Minibinder design against the Hop2 winged helix protein of Candida

An arginine, flanked by a tyrosine and a proline, projects from a loop at this binding site on the Candida homologous-pairing protein 2 (Hop2) winged helix domain-containing protein. The site also takes in neighboring strands, further loops and a long helical stretch. The binder has 67 residues, arranged as two helices joined by a loop.

Target sequence: MPSTKHTQCSEDVRTIIRDYMKSQYRPYSTNDILLNLHNQVPKQRLSVGLTTLVESNELIVKVVGKTSYYCYRALVPECANSDADLLEKIPLMEKEMKGLEQETNDLIEALKNARTALSNEELVQRLNEAKEEIEALTNLQKSSSHELTHSTEMAQQISHLSRIHKQYKEYNILESIGIEESEVKKYL

Starting binder: SLIEKANEKLAELREMNPALVAAKLEYVIQAGLSDEALEQVIADYDEMNAKLDKMEDEIDEFEAELQ

Folding the sequences together gives this model.
Amino acid sequence: MPSTKHTQCSEDVRTIIRDYMKSQYRPYSTNDILLNLHNQVPKQRLSVGLTTLVESNELIVKVVGKTSYYCYRALVPECANSDADLLEKIPLMEKEMKGLEQETNDLIEALKNARTALSNEELVQRLNEAKEEIEALTNLQKSSSHELTHSTEMAQQISHLSRIHKQYKEYNILESIGIEESEVKKYL
Amino acid sequence: SLIEKANEKLAELREMNPALVAAKLEYVIQAGLSDEALEQVIADYDEMNAKLDKMEDEIDEFEAELQ
């Protein structure tokens, strides 16, 4: 039986490393790659694979102290700019990213404010529903001054709904004073 | 919607971050800058990705609340 399996395992190792490094677009040390691959490639084979990919010009390497950092080489051809171009381009990119970061944070804050506004709207709707129910029961009691005004069960229901309505109204007023002032200003 | 716009801006940041790191790495290598400069470029990239992950989690929370 031919020993092609050993050659394919070596090619599989190179493919795993290549695909990982290509997807990351940043430098990593050997130990970083080992850990990030969750030990899919043993350290000895990883070291051999990294060296092979550097020799084939698929990765670049830079030694920082005692640590070797590897990066996918295709980044260099895509950024084939002069030093002067990079010195001008990098600050512009940083400024644009800072603006996008701020814009994204502002949108997230708008989402927080919208969530609070919807919650308050739900509470107001429930308050209005309770108010309408109390009015309906009260009007029924008034219209039927006959026996319904003397019903213990009816009186208990009206009293219960009135306590709920007052509780929601007091809660909504407290939230409106605090929420309306702070949340409206943030939304604007 | 605000969620769609926030996700769109987040996607722009996710695309630009590697491009910025690539430009910085090219400059550090070409200019022969210090090992500390290289380490700072790596740290800045990792820091930005952590920020983007947090933003994505917050947006995903709001999206889940709409379910």
């Amino acid at each position: 039986m031919p020993s092609t399996k050993h050659t394919q395992c070596s090619e599989d190792v190179r493919t795993i490393i290549r695909d990982y490094m290509k997807s990351q677009y940043r430098p990593y040390s050997t130990n970083d790659i080992l850990l990030n691959l969750h030990n899919q490639v043993p350290k000895q084979r990883l070291s051999v694979g990294l060296t092979t990919l550097v020799e084939s010009n698929e990765l670049i390497v830079k030694v920082v102290g005692k640590t070797s950092y590897y990066c996918y080489r295709a980044l260099v051809p895509e950024c084939a700019n002069s030093d002067a171009d990079l010195l001008e381009k990098i600050p512009l990119m940083e400024k644009e990213m800072k603006g996008l970061e701020q814009e994204t944070n502002d949108l997230i804050e708008a989402l927080k404010n919208a969530r609070t506004a919807l919650s308050n709207e739900e509470l107001v709707q429930r308050l209005n529903e309770a108010k309408e129910e109390i009015e309906a029961l009260t009007n029924l009691q008034k219209s039927s001054s006959h026996e319904l005004t003397h019903s213990t069960e009816m009186a208990q229901q009206i009293s219960h709904l009135s306590r709920i309505h007052k509780q929601y109204k007091e809660y909504n007023i407290l939230e409106s004073i605090g929420i309306e002032e702070s949340e409206v200003k943030k939304y604007l | 919607s605000l969620i769609e716009k926030a996700n769109e801006k987040l996607a722009e940041l996710r695309e630009m971050n590697p491009a910025l790191v690539a430009a910085k790495l090219e400059y550090v290598i070409q200019a022969g800058l210090s090992d500390e400069a290289l380490e700072q470029v790596i740290a800045d990239y990792d820091e930005m990705n952590a920020k983007l992950d947090k933003m994505e989690d917050e947006i995903d929370e709001f999206e889940a609340e709409l379910q």

Each design is made from, and compared with, the baseline, meaning the best design so far. All structures and outcomes here are model predictions, and none has been checked by experiment.

Design 1. Asp46Glu leaves predicted affinity essentially unchanged. On the binder's second helix, either acid forms a salt bridge with target Arg26, so the pairing appears to accommodate an extra methylene without benefiting from it. The baseline keeps Asp46.

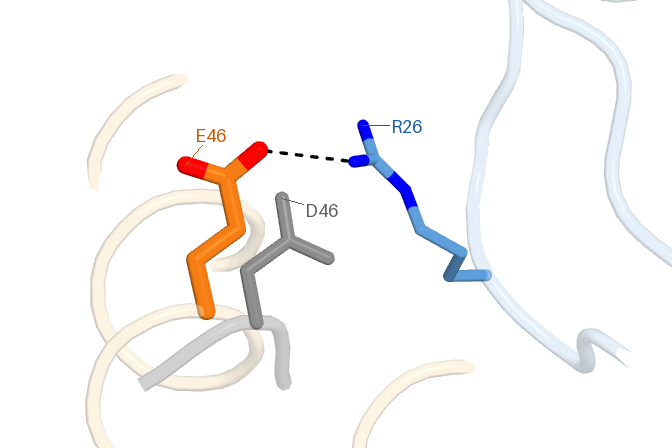
Asp46Glu beside target Arg26, with the old side chain in gray, the new one in orange and target residues in blue. Dashes in these pictures mark polar contacts in a single prediction; the text counts only contacts that most of the models share.

Design 2. Ala19Val is computed to be neutral. Alanine, on the first helix, only grazes target Met93, whereas valine rests against it. The added nonpolar contact may be too small to matter, and the mutation is not kept.

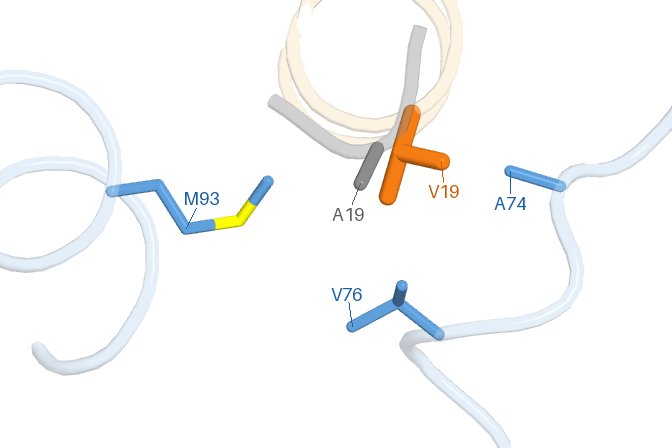
Ala19Val with target Ala74, Val76 and Met93.

Design 3. Asn17Arg is about level with the baseline by the score. This first-helix position trades its contact with target Met97 for one with Tyr25, while binder Leu38 picks up target Tyr69. The gains and the loss may offset each other. Asn17 stays.

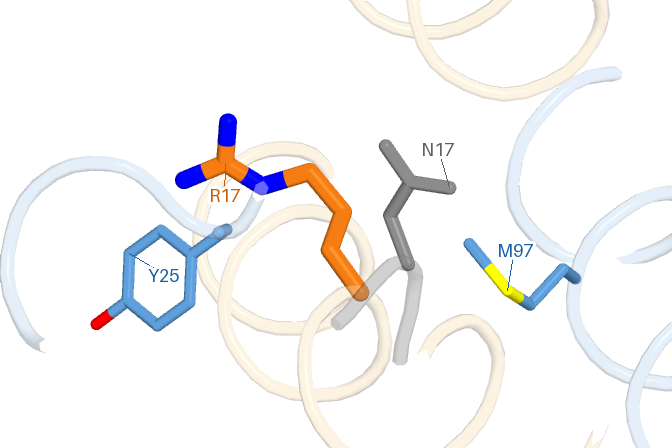
Asn17Arg with target Tyr25 and Met97.

Design 4. Asp35Gln is predicted to leave the complex about as stable as before. At the start of the second helix, aspartate touches target Val64 and hydrogen-bonds to the backbone of Gly65. Glutamine retains only the Val64 contact, though binder Leu38 gains target Pro27 and Tyr69. The hydrogen bond seems replaceable, but the baseline keeps Asp35.

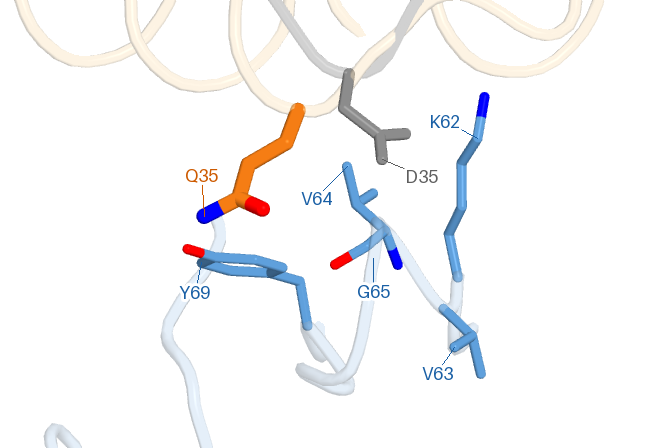
Asp35Gln with target Lys62, Val64, Gly65 and Tyr69.

Design 5. Glu39Leu is predicted to stabilize the complex. The glutamate, on the second helix, has no lasting contact with the target; leucine lies against Val64 and Tyr69 on the target's strands. Covering these side chains with hydrocarbon in place of a carboxylate is the likely benefit. Elsewhere, binder Gln30 gains a hydrogen bond to target Asp83, and binder Asp46 settles against target Arg26. This design becomes the baseline.

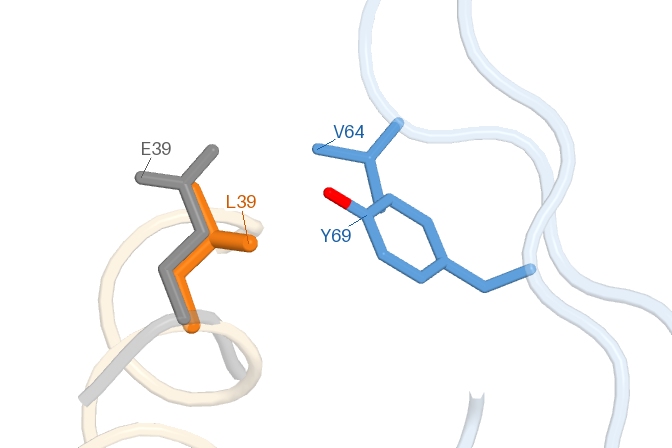
Glu39Leu with target Val64 and Tyr69.

Design 6. Leu20Lys + Glu65Gln produces no clear shift in predicted affinity. On the first helix, lysine preserves leucine's contacts with target Met93 and Met97, presumably through its aliphatic stem, but loses Glu94. Near the binder's C-terminus, glutamine still lies along target Arg115, with a hydrogen bond replacing the salt bridge. The pair is tolerated, and neither mutation is carried forward.

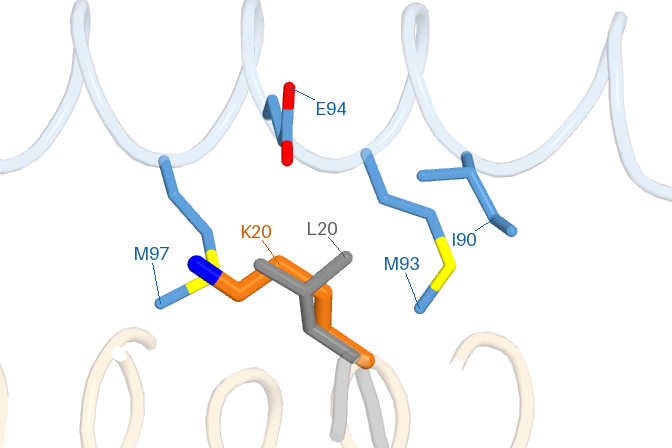
Leu20Lys with target Ile90, Met93, Glu94 and Met97.

Design 7. Glu26Gln is expected to give a stronger binder. Both side chains touch target Leu86 from the first helix, and glutamine gives up the glutamate's hydrogen bond to target Asn81, so the contacts do not explain the gain. One possibility is that a neutral amide is more comfortable in a region that includes the target's acidic Glu78 and Asp83. Gln26 joins the baseline.

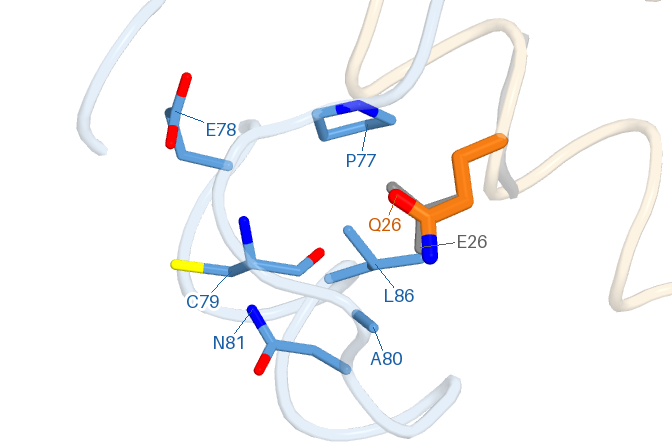
Glu26Gln with target Glu78, Asn81 and Leu86.

Design 8. Leu39Met is computed to be neither favorable nor unfavorable. Methionine covers target Val64 and Tyr69 much as leucine does, which suggests that this position needs a nonpolar chain of similar size more than leucine's particular branching. Leu39 is retained.

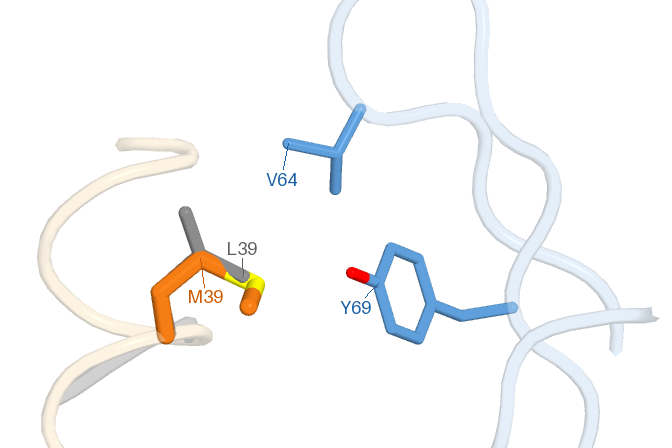
Leu39Met with target Val64 and Tyr69.

Design 9. Leu20Pro is predicted to destabilize the complex. Leucine spans target Met93, Glu94 and Met97, but proline reaches only Met93. Proline also lacks the backbone NH used in helical hydrogen bonding and may distort the first helix. New contacts from binder Lys9, Leu13 and Ala23, to target Thr104, Glu101 and Met93 respectively, do not make up the difference. The baseline keeps Leu20.

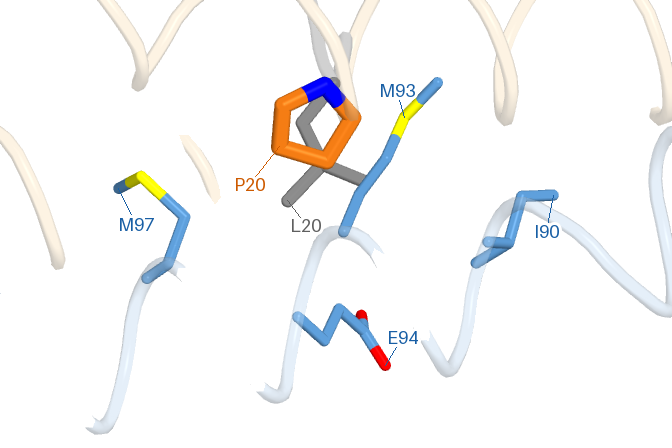
Leu20Pro with target Ile90, Met93, Glu94 and Met97.

Design 10. Glu58Phe roughly ties with the baseline by the score. Late in the second helix, glutamate touches only target Ile108, while the ring extends to Leu111, Lys112 and Arg115 as well. However, binder Phe62 loses target Lys112, and binder Glu65 no longer rests against Arg115. The ring may largely be taking over surface that its neighbors already cover, and it is not adopted.

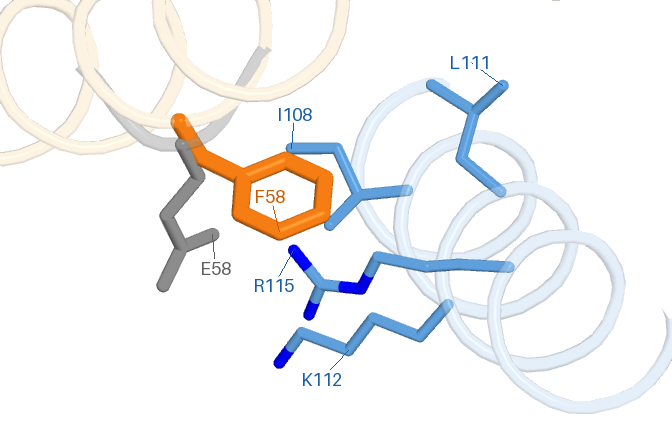
Glu58Phe with target Ile108, Leu111, Lys112 and Arg115.

Design 11. With Leu33Lys + Leu38Phe, predicted affinity increases. Position 33, in the binder's loop, makes no persistent target contact as either residue. On the second helix, Leu38 touches only target Lys62 in the baseline, whereas phenylalanine fits among Pro27, Lys62, Val64 and Tyr69. A broad ring suits this largely nonpolar patch and is the more plausible source of the gain, although neither mutation is tested alone. Both enter the baseline.

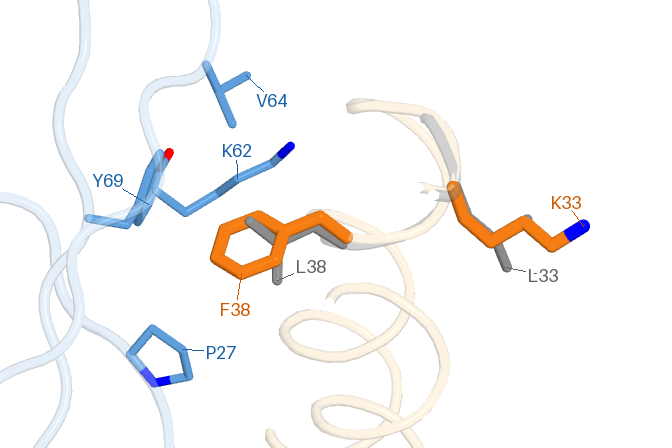
Leu33Lys + Leu38Phe with target Pro27, Lys62, Val64 and Tyr69.

Design 12. Ile42Glu is computed to be strongly unfavorable. Isoleucine, one helical turn beyond binder Phe38, nestles against target Arg26, Pro27 and Tyr69. Glutamate forms a salt bridge with Arg26 but abandons that packing, and binder Leu39 also loses Tyr69. The ion pair probably cannot repay the cost of putting a charge into a nonpolar cluster, especially as binder Asp46 already pairs with this arginine. Ile42 stays.

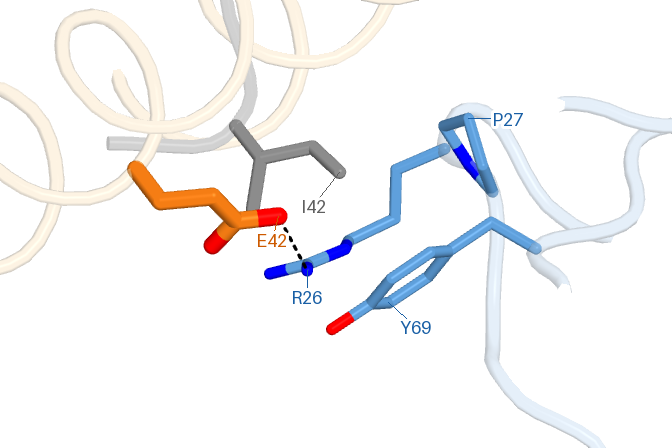
Ile42Glu with target Arg26, Pro27 and Tyr69.

Design 13. Phe38Ala + Leu39Phe is expected to be a much weaker binder. Alanine holds none of the ring's contacts with target Pro27, Lys62, Val64 and Tyr69. The new phenylalanine at 39 merely brushes Tyr69 and misses Val64. Binder Ile42 loses Tyr69 too, while binder Leu13 gains the distant target Glu101. Shifting the ring by one position appears to undo the cluster, though the penalty cannot be divided between the two mutations. Neither is kept.

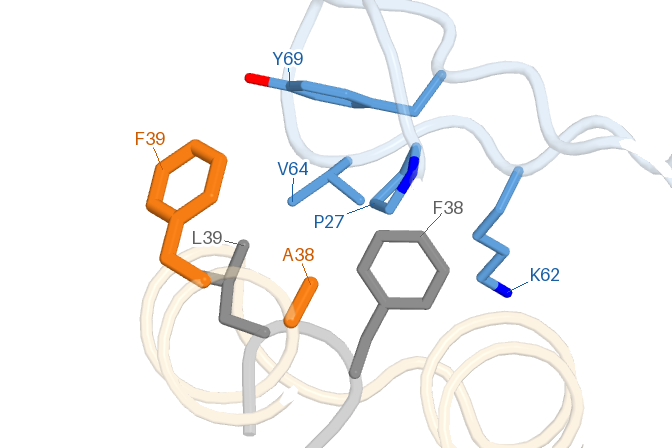
Phe38Ala + Leu39Phe with target Pro27, Lys62, Val64 and Tyr69.

Design 14. Glu65Ile has little effect on predicted affinity. The salt bridge to target Arg115 gives way to nonpolar contact with the same residue, and binder Glu58 pairs with target Lys112. Together with design 6, this suggests that the charge at position 65 is dispensable. The baseline nonetheless keeps Glu65.

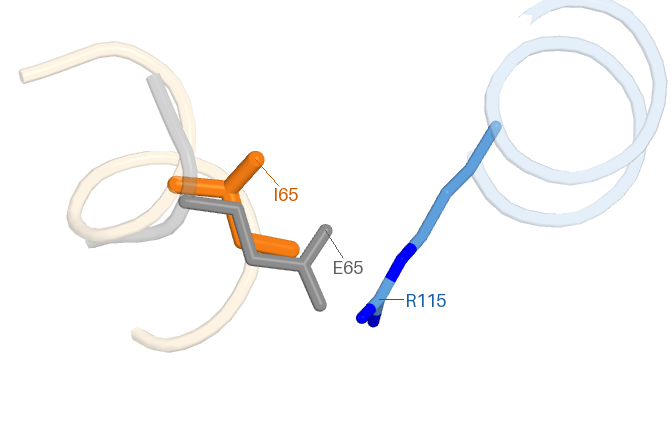
Glu65Ile with target Arg115.

Design 15. Lys9Arg is comparable to the baseline by the score. From the first helix, arginine maintains the salt bridge with target Glu103 and adds some packing against it. The two bases seem to do the same job here, and Lys9 is retained.

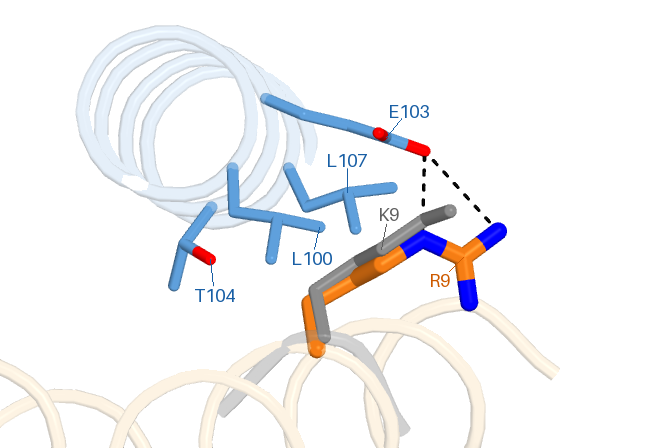
Lys9Arg with target Leu100, Glu103, Thr104 and Leu107.

Design 16. Phe62Leu is computed to make no appreciable difference. Near the end of the second helix, leucine reaches the same target residues as the ring: Leu111, Lys112 and Arg115. Binder Leu66 gains contact with target Ala114 and Arg115, and binder Glu58 forms a salt bridge with Lys112. Aromaticity appears unnecessary at this position, but the baseline is unchanged.

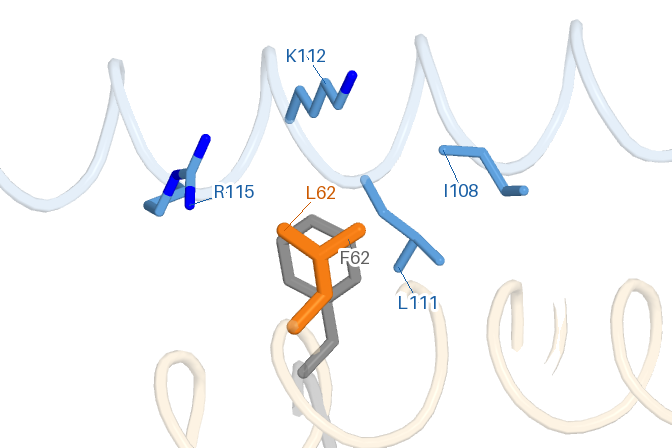
Phe62Leu with target Ile108, Leu111, Lys112 and Arg115.

Design 17. Lys51Ile + Met55Ile is expected to bind about as well as the baseline. In the middle of the second helix, Ile51 loses the salt bridge to target Glu101 and hardly reaches that residue. Ile55 keeps target Thr104 but lacks methionine's contacts with Glu101 and Ile108. The lost contacts may be worth little, or a new salt bridge between binder Glu58 and target Lys112 may compensate. The pair is not carried forward.

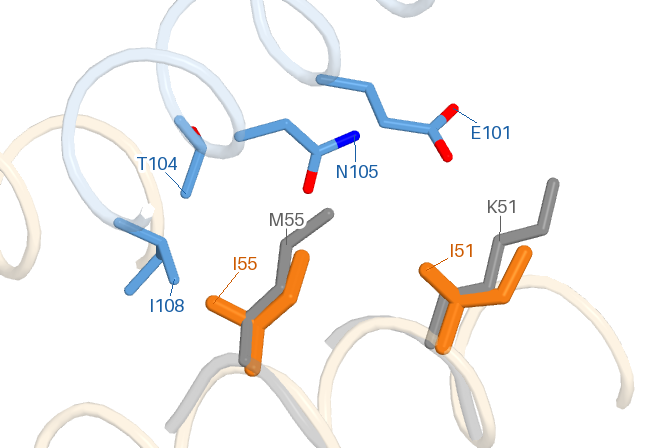
Lys51Ile + Met55Ile with target Glu101, Thr104, Asn105 and Ile108.

Design 18. Lys9Ile is predicted neither to stabilize nor to destabilize the complex. Isoleucine exchanges the salt bridge with target Glu103 for packing against Leu100 and Glu103. Binder Leu10 and Leu20 gain target Thr104 and Ile90 respectively, while binder Met55 loses target Glu101 and binder Glu12 comes close to the like-charged target Glu96. These effects may cancel, and Lys9 stays.

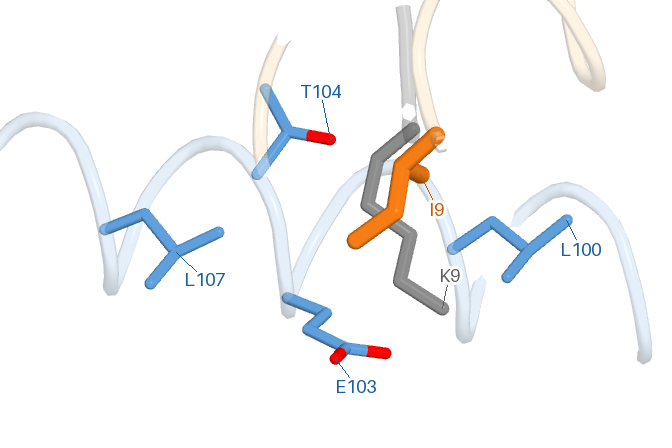
Lys9Ile with target Leu100, Glu103, Thr104 and Leu107.

The best design overall is design 11, which carries Glu26Gln + Leu33Lys + Leu38Phe + Glu39Leu. It is far superior to the starting binder by the score, and its interface is predicted with confidence.

Final binder: SLIEKANEKLAELREMNPALVAAKLQYVIQAGKSDEAFLQVIADYDEMNAKLDKMEDEIDEFEAELQ

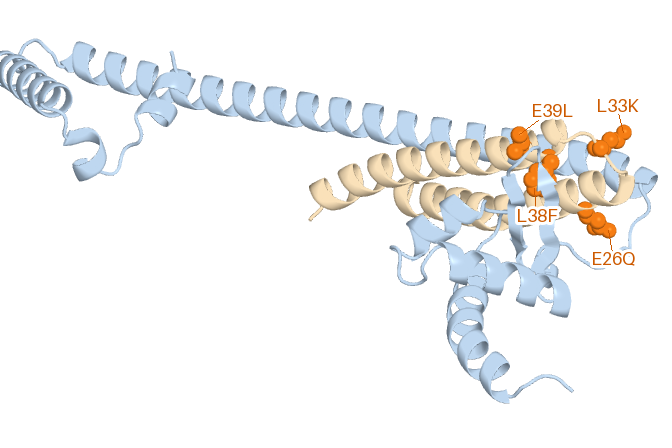
The final complex, with the target in pale blue, the binder in pale orange and the side chains that differ from the start as orange spheres.

Against this target, the predictions chiefly favor a nonpolar cluster over its Pro27, Val64 and Tyr69 and the stems of its Arg26 and Lys62. The binder best supplies this with an aromatic ring at 38 (tested alongside Lys33), leucine or methionine at 39, and isoleucine at 42. Beside the cluster, either acid at binder position 46 can pair with target Arg26. At binder position 26, next to target Leu86, neutral glutamine is preferred to glutamate.

Along the target's helical stretch, binder Leu13 and Leu20 cover the area around target Met97, and binder Leu2, Ile3, Met55, Ile59 and Phe62 cover that around target Ile108 and Leu111. The positions tested here are mostly permissive: a long side chain serves at 20, leucine can replace phenylalanine at 62, and the salt bridges from 9, 51 and 65 can be given up with little computed change. The predictions argue against glutamate at 39 or 42, even when Glu42 gains a salt bridge, against moving the ring from 38 to 39 with alanine left behind, and against proline at 20 within the first helix.